The target was a transthyretin-like family protein from Bursaphelenchus, possibly a single domain of it: MLLLTATIVCLVGVVNSESQGITASGGLTCNGEPLTGANVKFIERDRFVFDPDDLVANVKTDSEGMFHITGRTEEITSIEPYLHFYYRCGSTDCQHFSIRIDDKFIETGDDQRPYDFGIREVSNITGVYMHENC

The starting antibody Fv, numbered sequentially along each chain, was: VH: EVQLQQSGAELVKPGASVKLSCTASGFTFKSYFMHWVKQRPEQGLEWIGRIYPYNGKTKYDPKFQGKATITADTSSNTAYLQLSSLTSEDTAVYYCARGTIIIYWGQGTTLTVSS VL: DIVLTQSQKFMSTSVGDRVSVTCKASQNVENYLAWYQQKPGQSPKALIYSASYRQSGVPDRFTGSGSGTDFTLTISNVQSEDLAEYFCQQDTGGTYTFGGGTKLEIK

A model of the two together, with the target as the first chain:
């Protein structure tokens, strides 16, 4: 009976984390007018780690309702990038929606893939939720 | 609305240089790729290159290295295409376009290179 | 360099027909493939992006299919206003390449 030494050459295959991120630009309107001061957050979800909501970057829409947001994070697997929007339009209550950015726009290394959110009227957006704070 | 307004037609002599312009409105100019695309009569579309005005970085098709120079002026919301050492092969319509996915196009500028 | 080949330069069809425009890539471009329509005297207009996603305002009779190296733009129920040249385009790796174009004539 030959005893094979199970010296598995299972070296820790070096699984390197990689700098990944997004760059996104766009604008918001409220009933046709620029939506100034809305919070735009880049949130990364990591399903392999307990802390699923990593805030990567946060900006506000300018006087023309426009935003430009960029951020990077170190992850072993492909990131799940989301933009979250917090604002008030026609109400004193804070309103919120989120979108998933398509993986085509994930930037690695020096690669640039700016995402065009476009200009969107918030009264036309579905899936809006009320939120405690903007 | 997104608009890309290109400069007027050009008639130039071989050996000269020309600078075409594309003025943008309706969006934050620096935030989006600006492309230049060549179209000769009975020929297809040829991508020349693009600039990211946010940081001024360019990328070119190898065929246009040394022929074309793309620049942008964020204060005037204008992208430029400079073509050097013009020949009859440079006679074409030139388009500017916007986006990582190209959705918006200018109206085109006709360049004629003739003795 | 990635080359896109549209093997038919000209196609002729009739109103109401179904026509398919093909595009073959010299290497795998995943789904990073777009289709453009250019009517005589006009700038190109985006029809399809990411191989199969219709741009806003494009009639649903235009459909894109394929992945990797073989792609098809299908026009169902062809209308007289579909007289145009059709181009495929890829942007894999941050450089852009167009196919040679296919001119569609309506009898």
């Amino acid at each position: 009976m030959l005893l094979l030494t199970a010296t598995i050459v299972c070296l820790v295959g070096v699984v390197n984390s990689e700098s990944q991120g997004i760059t996104a630009s766009g604008g918001l309107t409220c009933n046709g007018e620029p939506l100034t001061g809305a919070n735009v957050k880049f949130i990364e979800r990591d399903r392999f780690v307990f802390d699923p909501d990593d805030l990567v970057a946060n900006v506000k829409t300018d006087s023309e309702g426009m935003f430009h947001i960029t951020g990077r994070t170190e992850e072993i697997t492909s990131i799940e990038p989301y933009l979250h929007f917090y604002y008030r339009c026609g109400s004193t209550d804070c309103q919120h929606f989120s979108i998933r950015i398509d993986d085509k726009f994930i930037e690695t290394g020096d690669d640039q893939r700016p995402y065009d959110f476009g200009i969107r009227e918030v009264s036309n957006i579905t899936g809006v939720y009320m939120h405690e704070n903007c | 609305e997104v608009q890309l307004q290109q400069s007027g037609a050009e008639l130039v002599k071989p050996g000269a240089s020309v600078k075409l312009s594309c003025t943008a409105s309706g969006f934050t100019f620096k935030s989006y790729f600006m492309h230049w695309v060549k179209q000769r009569p009975e020929q297809g579309l040829e991508w020349i290159g693009r600039i990211y005005p946010y940081n001024g970085k360019t990328k070119y098709d190898p065929k246009f290295q040394g022929k074309a120079t793309i620049t942008a002026d964020t204060s005037s919301n204008t992208a430029y295409l400079q073509l050097s050492s013009l020949t009859s092969e440079d006679t074409a319509v030139y388009y500017c376009a916007r986006g990582t996915i190209i959705i918006y196009w200018g109206q085109g500028t006709t360049l004629t290179v003739s003795s | 360099d990635i080359v896109l080949t549209q093997s038919q330069k000209f196609m002729s069809t009739s109103v109401g027909d179904r026509v398919s425009v093909t595009c073959k890539a010299s290497q795998n471009v995943e789904n990073y493939l777009a289709w453009y329509q250019q009517k005589p005297g006009q700038s190109p207009k985006a029809l399809i992006y990411s191989a199969s996603y219709r741009q806003s305002g494009v009639p649903d009779r235009f459909t894109g299919s394929g992945s990797g190296t073989d792609f098809t733009l299908t026009i169902s129920n062809v209308q007289s206003e579909d007289l145009a040249e059709y181009f495929c385009q890829q942007d894999t790796g941050g450089t852009y390449t167009f196919g040679g174009g296919t001119k569609l004539e309506i009898k």

All structures and binding outcomes here were computer predictions, not measurements.

The first trial made the heavy-chain substitution Y52->R in CDR-H2, and predicted affinity was much lower. The tyrosine had rested against target Q112 and P114, whereas the arginine variant could not be placed reliably. A flexible, charged side chain probably made a poor replacement for a ring lying against proline.

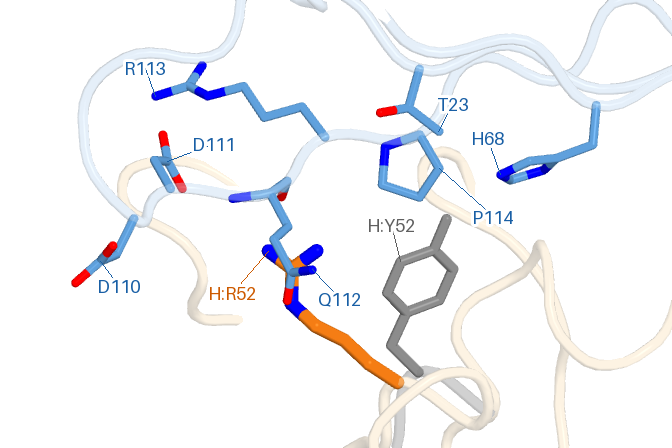
Heavy-chain Y52->R overlaid on the earlier pose near target Q112 and P114, with the old side chain gray, the new one orange and target residues blue. Throughout, dashed lines are the polar contacts of just the one model drawn; the text follows the consensus of the predictions, so the two can differ.

Heavy-chain Y52->L came out far behind the starting design in the prediction. Leucine also gave no dependable binding mode, suggesting that hydrophobicity alone could not replace tyrosine against target Q112 and P114.

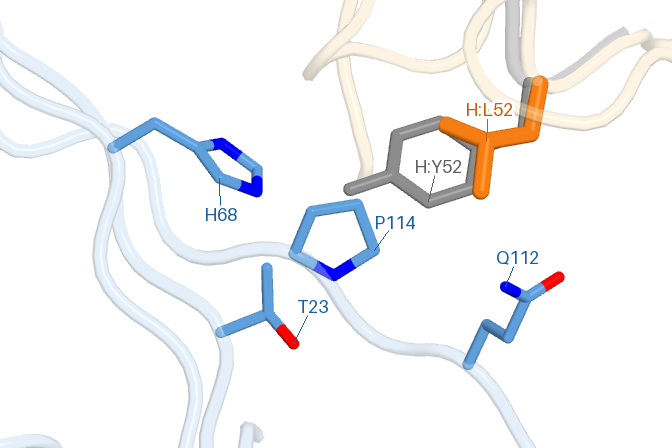
Heavy-chain Y52->L overlaid on the earlier pose, beside target Q112 and P114.

Light-chain Y32->N/S50->G was predicted to be advantageous and became the incumbent. In CDR-L1, tyrosine packing against target K104 gave way to a hydrogen bond from asparagine, whose amide oxygen suits a lysine partner. In CDR-L2, glycine gave up serine's marginal contact with that lysine. The pose also shifted, and neither substitution could be credited alone.

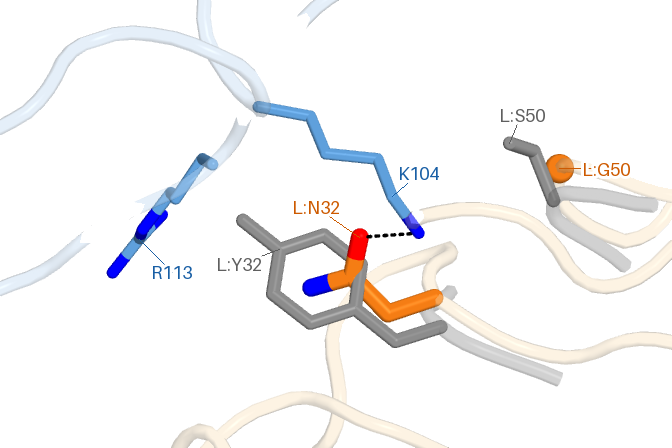
Light-chain Y32->N/S50->G with target K104 and R113.

Heavy-chain S31->D/Y32->F, in CDR-H1, left predicted affinity about level, and the incumbent stayed. Serine had hydrogen-bonded to target S25 and H68, and tyrosine to target D116. In a different pose, aspartate formed a salt bridge with target R120 and a backbone hydrogen bond with I119, while phenylalanine lay against target D116 and G118. The new contacts apparently just compensated for the old.

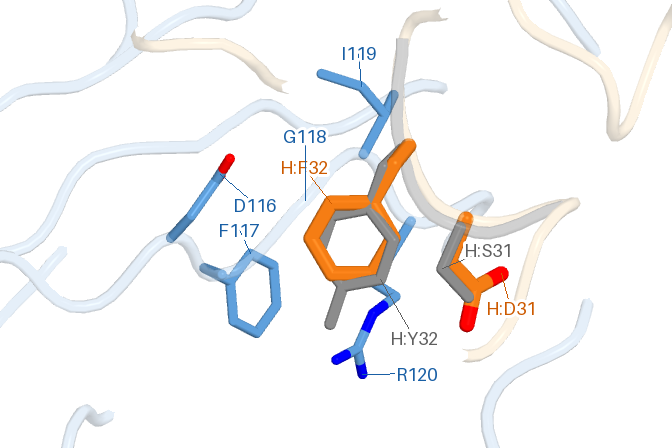
Heavy-chain S31->D/Y32->F beside target D116 through R120, with the earlier binder overlaid on the new pose.

With heavy-chain Y54->R in CDR-H2, the modelled interaction got stronger, and the substitution was kept. Arginine preserved the packing against target H68 and added a hydrogen bond to it, although heavy-chain S31 lost its own bond to that histidine. A long side chain that could both pack and donate hydrogen bonds seemed to suit this spot.

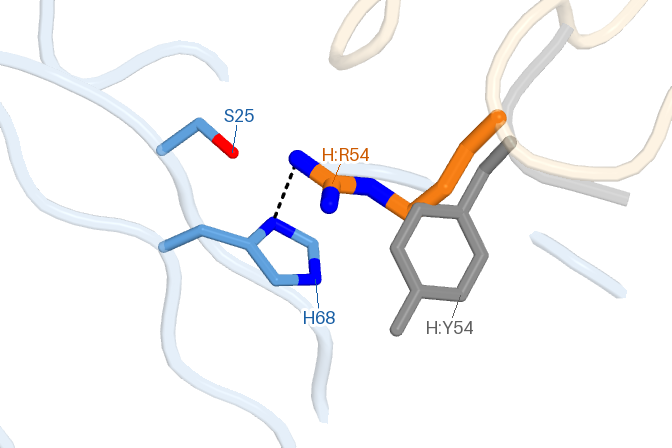
Heavy-chain Y54->R with target S25 and H68.

Heavy-chain T28->R/T100->Y with light-chain N32->G was predicted to be severely damaging. Arginine reached target D62, but in CDR-H3 tyrosine traded threonine's hydrogen bond to the target P114 backbone for broader packing. Target K104 lost both its hydrogen bond with light-chain N32 and its packing with heavy-chain I101. These losses plausibly outweighed the new salt bridge.

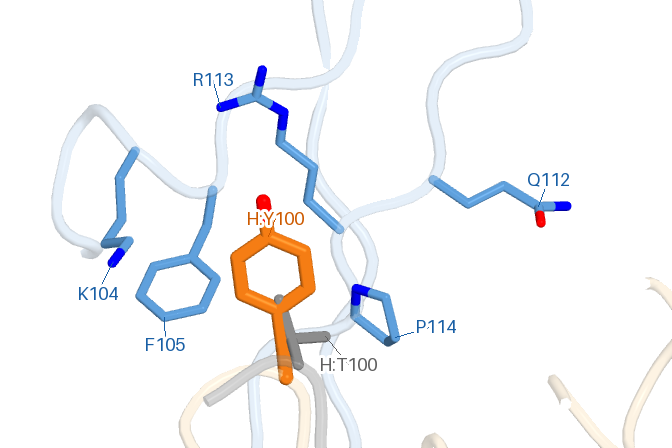
Heavy-chain T100->Y among target F105, R113 and P114.

Heavy-chain T28->R/F33->M, both in CDR-H1, fell far behind the incumbent in the prediction. Threonine had only grazed target M66, while phenylalanine had lain against target Q112 and P114. Methionine may have fitted that surface badly, but without a reliable pose the cause remained uncertain.

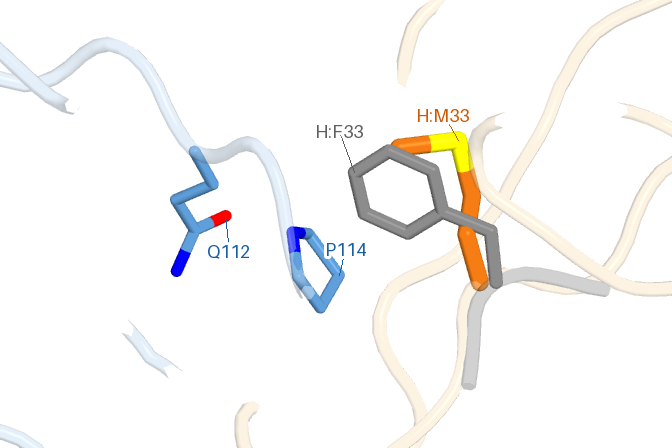
Heavy-chain F33->M overlaid on the earlier pose, near target Q112 and P114.

Combining heavy-chain T28->R/F33->T with light-chain G50->E gave higher predicted affinity and a new incumbent. Arginine formed salt bridges with target D62 and E64 and packed against M66. The smaller threonine kept contact with target P114 but not Q112, and heavy-chain K57 gained a salt bridge to target D110. Glutamate, replacing a glycine with no steady contact, sat near the like-charged target D102. The added salt bridges probably outweighed that repulsion, though no substitution was tested alone.

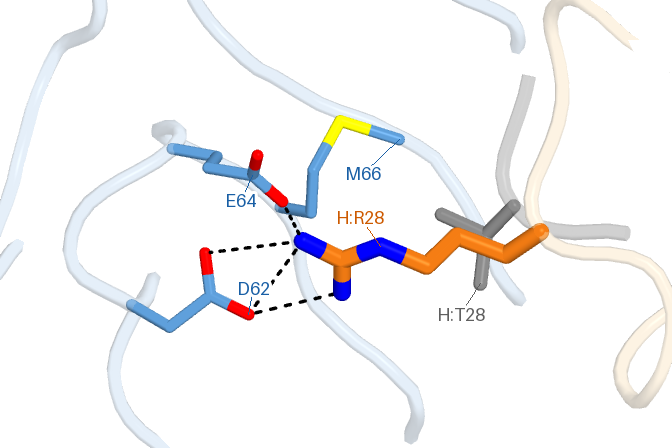
Heavy-chain T28->R with target D62, E64 and M66.

After heavy-chain S31->R/K57->M, the modelled interaction got much weaker. Serine had hydrogen-bonded to target S25 and lysine had paired with target D110. No trustworthy pose emerged, but neutral methionine could not have kept that salt bridge, and arginine may have crowded the serine's site.

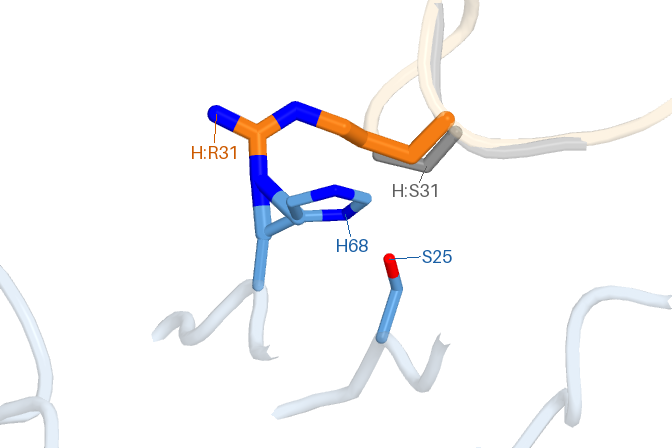
Heavy-chain S31->R near target S25 and H68.

Heavy-chain S31->Q/Y32->S/T100->I lowered predicted affinity sharply. The variant had no convincing placement, leaving only the old contacts as a guide. Serine lacked the ring that had covered target S25 and D116, isoleucine lacked a hydroxyl for the target P114 backbone, and glutamine may have been too long to keep the bond to target S25.

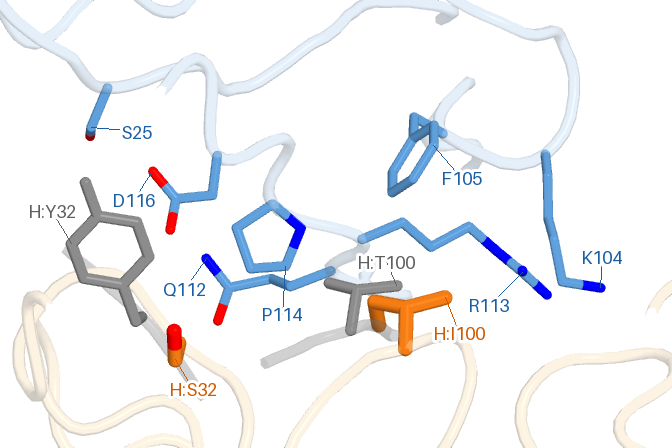
Heavy-chain Y32->S/T100->I with target S25, F105, P114 and D116.

A trial of heavy-chain K57->N/I101->Q with light-chain N32->Q came out far behind in the prediction. The salt bridge to target D110 disappeared, and heavy-chain Q101 only brushed target K104 and F105, where isoleucine had packed. Light-chain Q32 still hydrogen-bonded to target K104 and added packing, so the heavy-chain losses were the likelier cause.

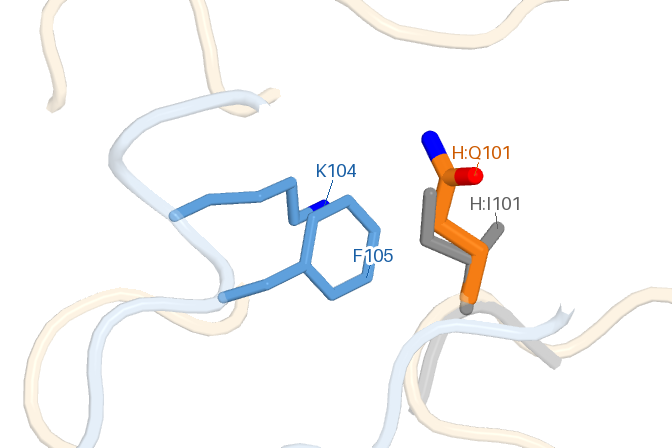
Heavy-chain I101->Q beside target K104 and F105.

For heavy-chain Y52->Q/K57->Y with light-chain N32->K, predicted affinity was much lower. The substitutions removed the ring against target Q112 and P114, withdrew the charge paired with target D110, and put a lysine where asparagine had bonded to target K104. Any of these could have contributed, and the complex was too uncertain to distinguish them.

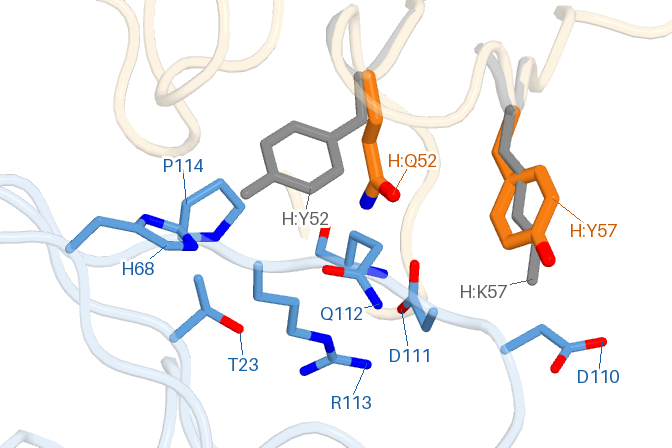
Heavy-chain Y52->Q/K57->Y overlaid on the earlier pose, near target D110, Q112 and P114.

Heavy-chain T33->V was predicted to be damaging. Valine, similar in shape, still packed against target P114, and heavy-chain R50 gained a hydrogen bond to the target Q112 backbone. The contacts did not explain the preference for threonine.

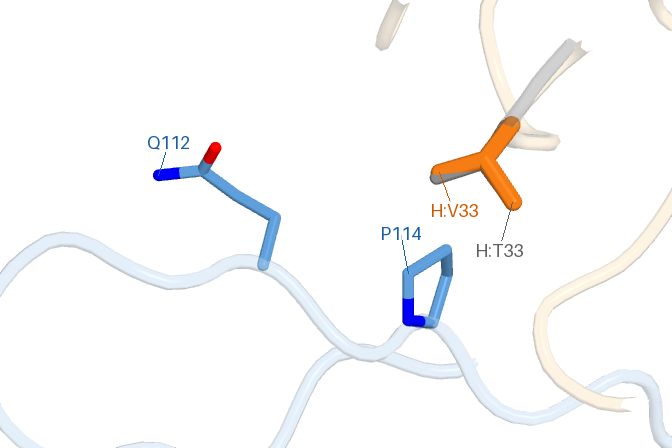
Heavy-chain T33->V with target Q112 and P114.

With heavy-chain Y32->T, the modelled interaction got weaker. Threonine merely grazed target P114, abandoning the packing against S25 and D116. Despite new contacts nearby, heavy-chain R28 lost its salt bridges and heavy-chain S31 its bond to target S25, suggesting that the ring had helped position CDR-H1.

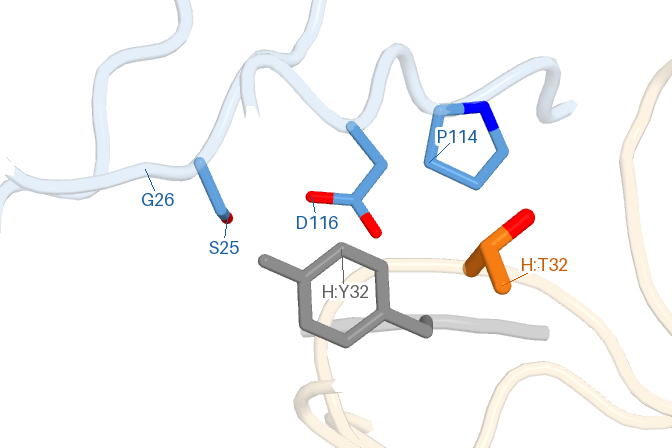
Heavy-chain Y32->T among target S25, P114 and D116.

Heavy-chain R50->K/R98->S with light-chain G94->A came out behind in the prediction. Lysine preserved the salt bridge to target D111, and alanine in CDR-L3 added packing there. Serine in CDR-H3, however, lost arginine's pairing with target D116, and heavy-chain R28 lost its bridges to target D62 and E64. Hydrogen bonds and packing gained elsewhere apparently could not repay those charge pairs.

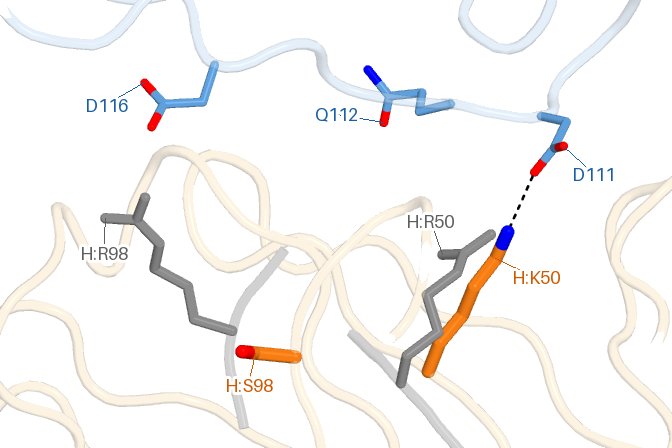
Heavy-chain R50->K/R98->S with target D111, Q112 and D116.

The best design was the incumbent from the eighth trial, with predicted affinity far higher than at the start. It carried heavy-chain T28->R/F33->T/Y54->R and light-chain Y32->N/S50->E: VH: EVQLQQSGAELVKPGASVKLSCTASGFRFKSYTMHWVKQRPEQGLEWIGRIYPRNGKTKYDPKFQGKATITADTSSNTAYLQLSSLTSEDTAVYYCARGTIIIYWGQGTTLTVSS VL: DIVLTQSQKFMSTSVGDRVSVTCKASQNVENNLAWYQQKPGQSPKALIYEASYRQSGVPDRFTGSGSGTDFTLTISNVQSEDLAEYFCQQDTGGTYTFGGGTKLEIK

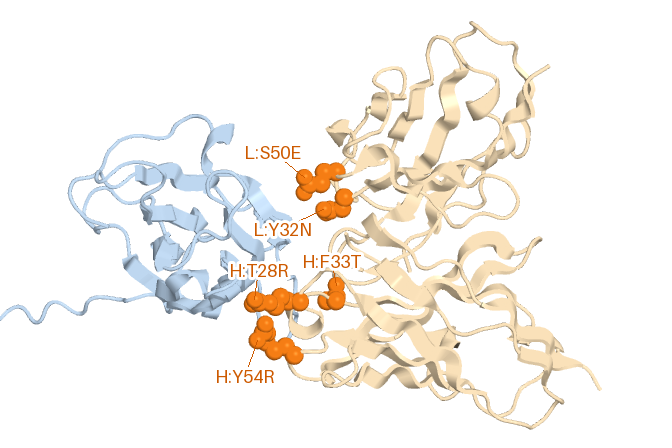
The final complex, with the target pale blue, the binder pale orange and side chains differing from the start as orange spheres.

Overall, the predictions favored positive side chains facing the target's acidic residues: heavy-chain R28 at D62 and E64, R50 at D111, K57 at D110 and R98 at D116. They also favored heavy-chain R54 against target H68, tyrosine at heavy-chain 52 against target Q112 and P114, and an aromatic ring at heavy-chain 32 against target D116. Small hydroxyl-bearing residues suited heavy-chain 31, beside target S25, and heavy-chain 33 and 100, beside target P114. Target K104 was best accommodated by nonpolar heavy-chain I101 together with an amide at light-chain 32 and the acidic light-chain D91.

The clearest changes to avoid were non-aromatic replacements at heavy-chain 32 or 52 and valine at heavy-chain 33. The predictions also disfavored neutralizing heavy-chain K57 or R98, enlarging heavy-chain T100 and making heavy-chain I101 polar, although that evidence came only from combined substitutions.